# Designing a minibinder against a Bacillales SDR oxidoreductase

This site on an SDR family NAD(P)-dependent oxidoreductase from Bacillales posed a mixed chemical problem. A binder had to satisfy the backbone hydrogen bonds of a strand edge, cover the largely nonpolar helices on either side, and accommodate the tyrosines and charged residues around them. Everything said here about structure and binding comes from computational prediction, with nothing measured.

Target sequence: VNIASVAGLVAGKGGAAYTATKHGVIGYTKHLSSEYARYGIKINAICPGTIETPLVKDVLAGIPKDLVPTRTFGQVEQVADLAVFLASDEAKFISGAAVPIDGGFTIQ

Starting minibinder, 64 residues: MSPLEELRERVIEEIEKGPSMIIVVRSPDGVVKPISADPDAPLESIIEYLARGVPDFVEELASQ

In the starting model, binder strand 1 paired with the target strand at K42, N44 and I46. Binder helix 1 lay against the target helix spanning V76 to A87, while helix 2 crossed target T21, Y28 and Y36. Each trial was compared with the working design, the best one found up to that point.

## The helical faces and adjoining loops

Trial 1 was A37E+V58I. Binder A37, in strand 2, had rested on target V25, and V58, in helix 2, on target Y36 and I41. The predicted effect on binding was negative. E37 only grazed target K22, while I58 kept Y36 and traded I41 for I43. A carboxylate may have been a poor neighbour for the target's valine, although neither mutation was tested alone.

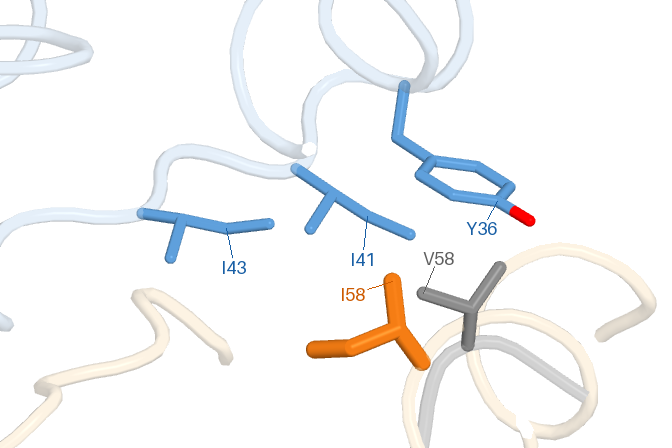
Binder V58I near target Y36, I41 and I43, with the old binder overlaid on the new pose, the old side chain gray, the new one orange and target residues blue. The close-ups each come from a single predicted structure, whose polar contacts are dashed; only those that persist from model to model count as bonds in the text.

Trial 2 was L7M+P28Y+L43W. Binder L7 in helix 1 had brushed target A83, V84 and A87, loop residue P28 had lain on target G40, and L43 in helix 2 on target T21. Predicted affinity turned out lower. M7 settled onto A83 and V84, and Y28 of the binder added a backbone hydrogen bond to G40, but W43 scarcely reached T21. A poorly fitting indole could have outweighed the gains.

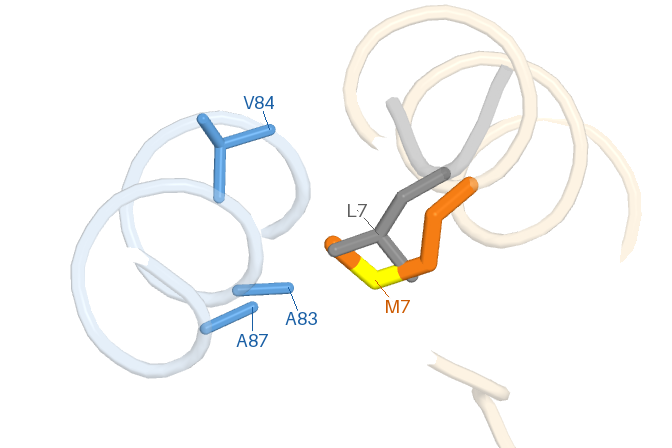
Binder L7M beside target A83, V84 and A87.

Trial 3 evaluated I15M in helix 1, where isoleucine had covered target I51, V76 and V79. The result was predicted to bind about as tightly as the working design, and was not kept. Methionine retained those partners and added target P48, suggesting that this nonpolar patch accepted a flexible chain as readily as a branched one.

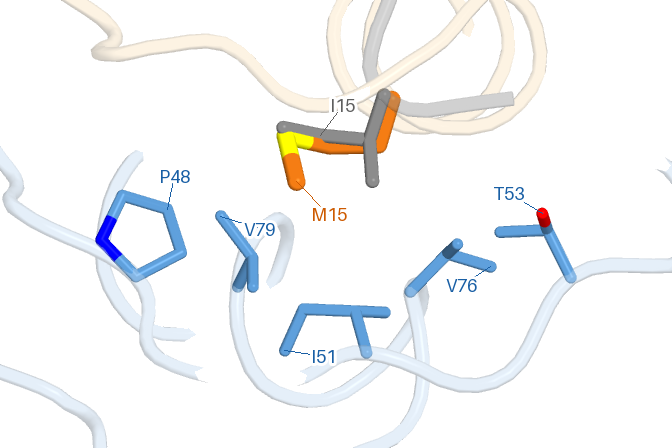
Binder I15M among target P48, I51, T53, V76 and V79.

Trial 4 introduced I47Q in helix 2, where isoleucine had leaned on target Y28. Modelled engagement of the target persisted essentially unchanged, so I47 stayed. Glutamine still lay against the ring, and binder A41 gained a backbone hydrogen bond to target T21. The glutamine's methylene groups probably supplied enough nonpolar surface.

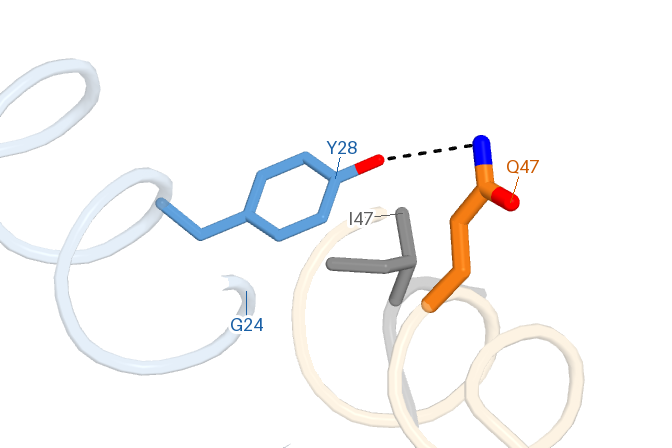
Binder I47Q near target G24 and Y28.

Trial 5 was P39L+A51D. Binder loop residue P39 had touched target Y18, and A51 in helix 2 had touched target Y28. The computed effect on binding was positive, and both mutations entered the working design. L39 kept Y18, and later models also showed it against target T21, K22 and V25. D51 stayed on Y28 and added a hydrogen bond to it. Broader nonpolar cover and a partner for the tyrosine were both plausible, inseparable contributions.

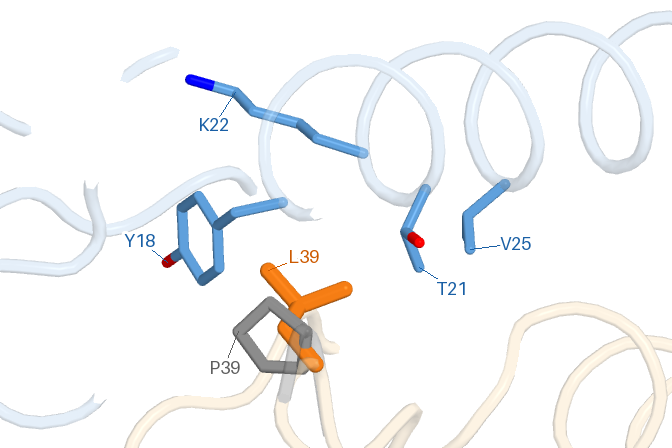
Binder P39L beside target Y18, T21, K22 and V25.

## The paired strand and its surroundings

Trial 6 was R26H in strand 1. The arginine had contacted target K42 and A87, hydrogen-bonded to the backbone of each, and formed a salt bridge with target D89. Affinity following the mutation was predicted to be lower. Histidine preserved everything but the salt bridge, while binder V24 lost target A87. The likely cost was giving up the charge pair with little in return.

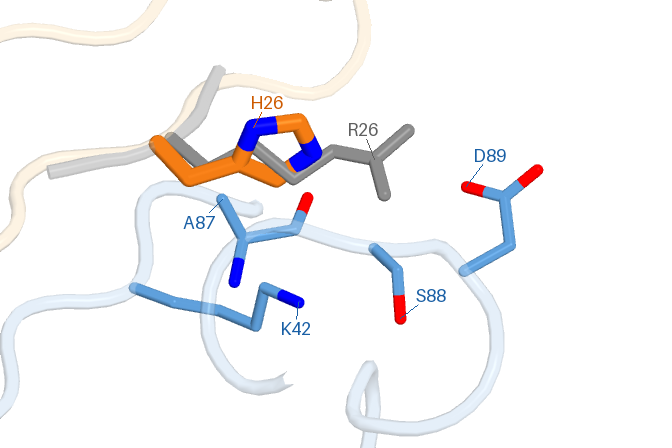
Binder R26H near target K42, A87, S88 and D89.

Trial 7 evaluated S20D+R26S+D29S. In strand 1, binder S20 had only skimmed target P48, and R26 held its contacts with target K42, A87 and D89. Loop residue D29 had no stable partner. The variant was a tighter predicted binder than the working design, and replaced it. D20 formed a salt bridge with target K13 and a hydrogen bond with Y18. S26 kept the backbone pairing with K42, and S29 stayed free. The D89 salt bridge was thus dispensable in this combination, perhaps offset by the new polar contacts, but no mutation could be credited alone.

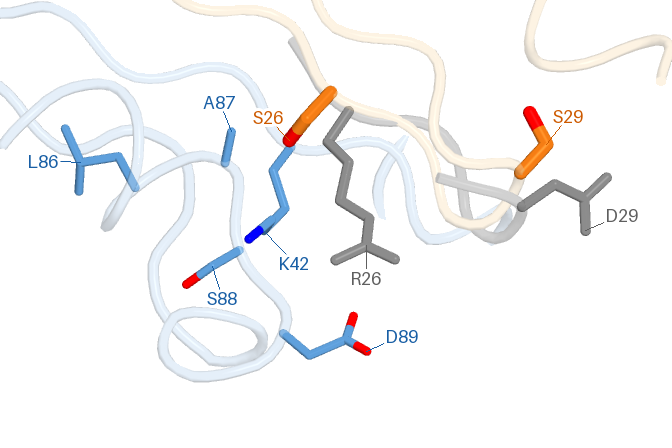
Binder R26S and D29S, with target K42, L86, A87, S88 and D89.

Trial 8 was I15V+A62E. Binder I15 now covered target P48, I51, V76 and V79, and A62 in helix 2 sat against target Y36 and Y39. Predicted engagement waned. The shorter valine no longer reached P48, E62 found no lasting contact, and binder E59 lost its hydrogen bond to Y36. Reduced nonpolar cover at either position could have been responsible.

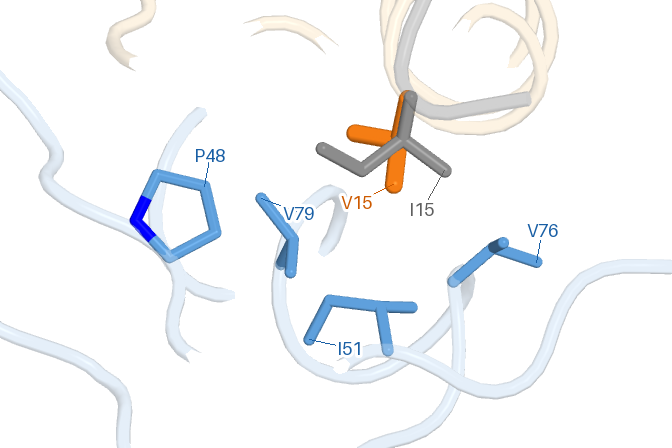
Binder I15V among target P48, I51, V76 and V79.

Trial 9 was I22M, at a strand 1 residue whose backbone paired with target I46. The modelled effect on binding was roughly neutral, and I22 was retained. Methionine made the same backbone bond, which probably explains why the choice between these side chains mattered little.

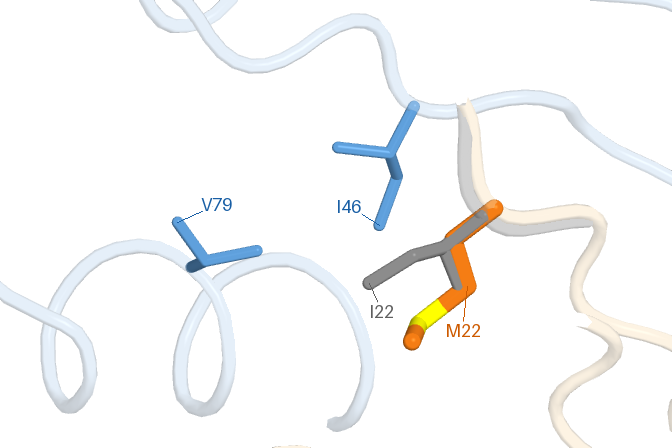
Binder I22M near target I46 and V79.

Trial 10 was D20V+L39P+I47D. Binder D20 had engaged target K13 and Y18, L39 had spanned target Y18, T21, K22 and V25, and I47 had rested on target Y28. Computed affinity turned out far lower. V20 merely brushed target P48, P39 retained only Y18, and D47 left Y28. Unlike glutamine, aspartate was probably too short and too highly charged to lie on that ring. With contacts lost at every mutated position, the blame could not be divided.

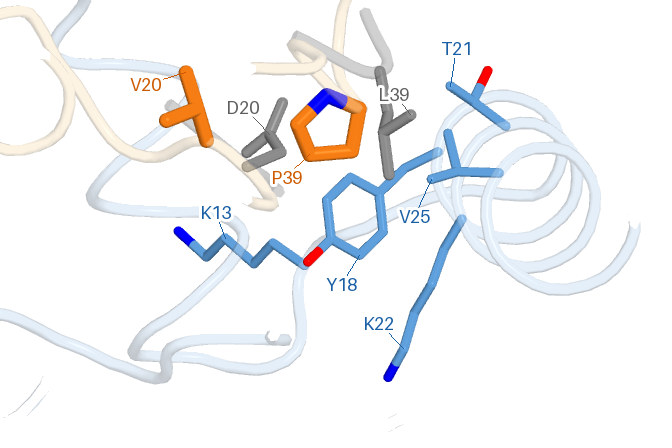
Binder L39P and D20V, with target K13, Y18, T21, K22 and V25.

Trial 11 evaluated R8E+M21F. Binder R8 in helix 1 had formed a salt bridge with target D81 and touched V84. M21 in strand 1 had nestled among target V25, I26, A45 and C47. The variant was predicted to bind far more loosely than the working design. E8 kept V84 but placed a negative charge near D81, while F21 retained the methionine's partners. Repulsion was the clearest explanation, though the rigid ring might also have fitted badly.

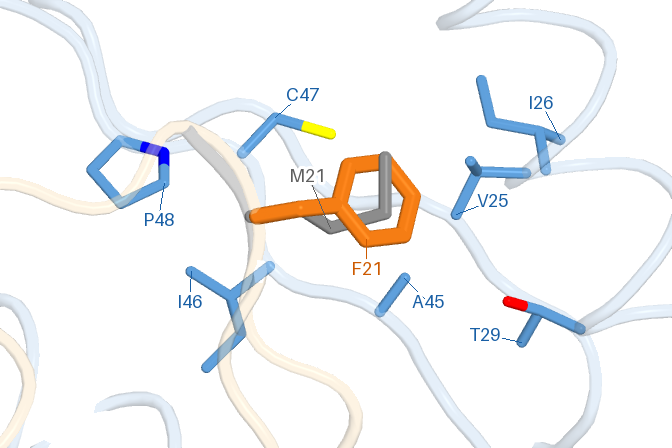
Binder M21F among target V25, I26, T29, A45, I46, C47 and P48.

## The tyrosines and the edges of the interface

Trial 12 was E59F+A62I, near the end of helix 2. Binder E59 had lain against target Y36 and hydrogen-bonded to it, and A62 had touched target Y36 and Y39. Engagement weakened in the prediction. F59 made no persistent contact and I62 held only Y39. Both positions had therefore let go of Y36, which likely mattered more than the added hydrophobic bulk.

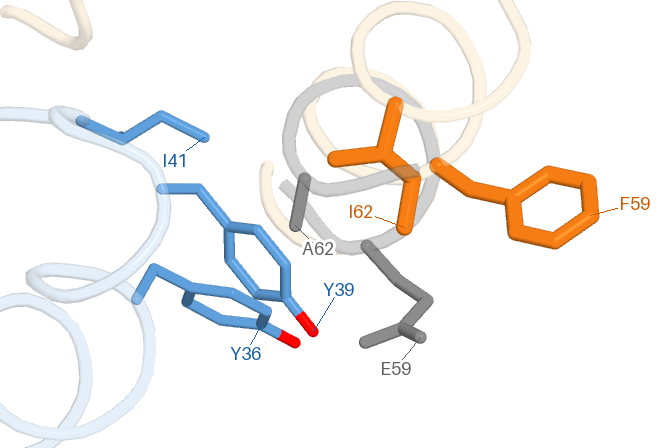
Binder A62I and E59F near target Y36, Y39 and I41.

Trial 13 was A37V in strand 2, where alanine by now had no regular contact with the target. The predicted effect on binding was positive, and V37 joined the working design. Valine made only glancing contact with target V25, too little to explain the gain. Its preference for strand conformations may have steadied the binder.

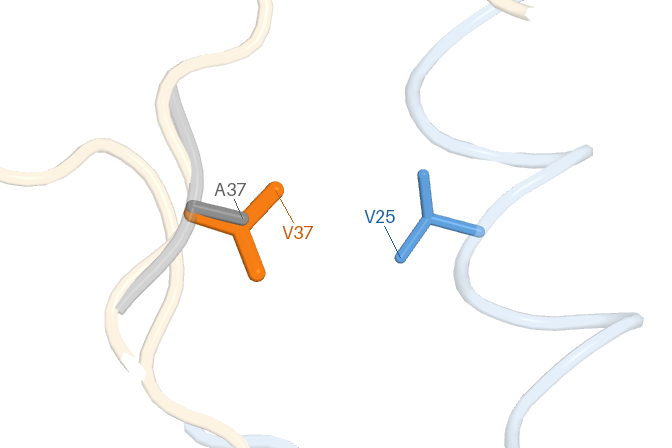
Binder A37V beside target V25.

Trial 14 was L4A, near the start of helix 1, where leucine had covered target V84, A87 and S88. Modelled affinity came out lower. Alanine barely reached V84 and lost the others, suggesting that a methyl group was too small to shield this end of the target helix.

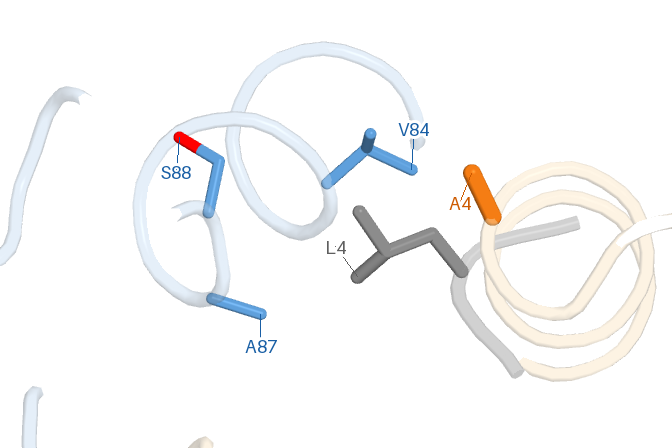
Binder L4A near target V84, A87 and S88.

Trial 15 evaluated L50K in helix 2, where leucine had lain against target Y28. The result was a looser predicted binder than the working design. Lysine made no sustained contact, and neighbouring binder D51 lost its hydrogen bond to Y28. Although lysine can interact with aromatic rings, this position appeared to favor nonpolar packing.

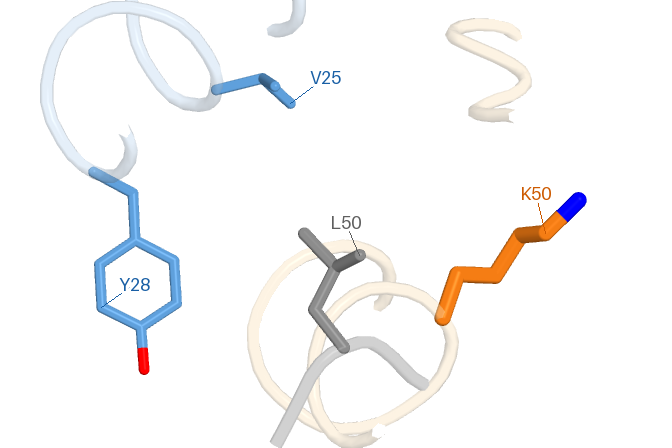
Binder L50K near target V25 and Y28.

Trial 16 was E16Y+I23T. Binder E16 in helix 1 had touched target T53 and P54, while I23 in strand 1 had made light contacts with target V25, T29, I43, N44 and A45. Predicted engagement waned sharply. Y16 kept its partners and added target V76, T23 lost V25, and binder I15 slipped off target P48. These small shifts did not explain so large a drop. One possibility was that threonine put a hydroxyl in a sheltered, nonpolar spot.

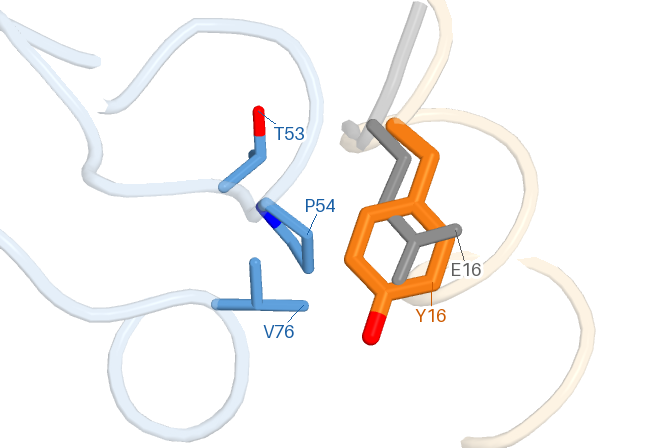
Binder E16Y beside target T53, P54 and V76.

Trial 17 tested E59F alone, at the helix 2 glutamate that hydrogen-bonded to target Y36. The computed effect on binding was negative. Phenylalanine again found no stable partner, and binder A62 lost target Y39. The mutation was thus unfavorable even without A62I, probably because it removed a hydrogen bond and supplied no packing of its own.

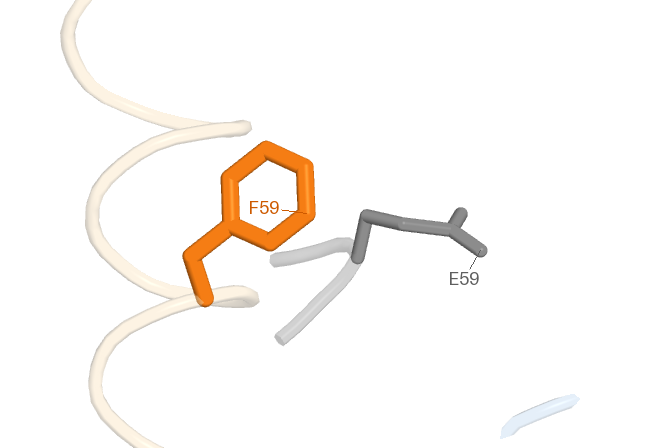
Binder E59F, with the old binder overlaid on the new pose.

Trial 18 was D20N in strand 1, where aspartate had made a salt bridge with target K13 and a hydrogen bond with Y18. Predicted affinity was about unchanged, and D20 stayed. Asparagine lost both interactions and only brushed target Y18, C47 and P48. Those polar bonds therefore seemed to add little net benefit, which cautioned against attributing trial 7 or trial 10 to them.

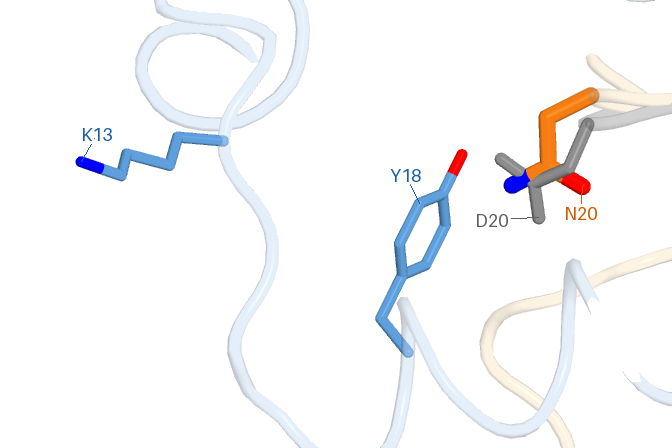
Binder D20N near target K13 and Y18.

## The resulting interface

The best design came from trial 13 and carried S20D+R26S+D29S+A37V+P39L+A51D. It was predicted to bind far better than the starting design, with a confidently modelled interface.

Final sequence: MSPLEELRERVIEEIEKGPDMIIVVSSPSGVVKPISVDLDAPLESIIEYLDRGVPDFVEELASQ

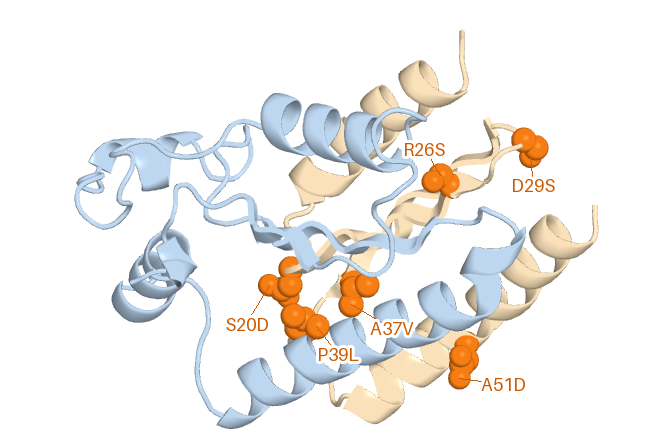
The whole final complex, with the target pale blue, the binder pale orange and side chains that differ from the start as orange spheres.

## What this target wants

The predictions favored a paired strand with nonpolar packing on both sides. Binder positions 22, 24 and 26 supplied backbone bonds to target I46, N44 and K42. Along helix 1, the preferred arrangement had leucine at 4, isoleucine or methionine at 15, and arginine at 8 opposite target D81, with V11 and I12 covering the surface between.

Across the strand, the models favored leucine at binder position 50 against target Y28, with isoleucine or glutamine at 47, and glutamate at 59 to hydrogen-bond with target Y36. Valine improved on alanine at binder position 37. Binder L39 and D51 were favored as a pair, and S26 only in combination, while position 20 accepted aspartate or asparagine.

The single mutations predicted to weaken binding were L4A, R26H, L50K and E59F. The largest predicted losses came from combinations, so their warnings were less specific: avoid an acid facing target D81, avoid stripping contacts from target Y18 and Y28 together, and treat M21F, E16Y and I23T with caution.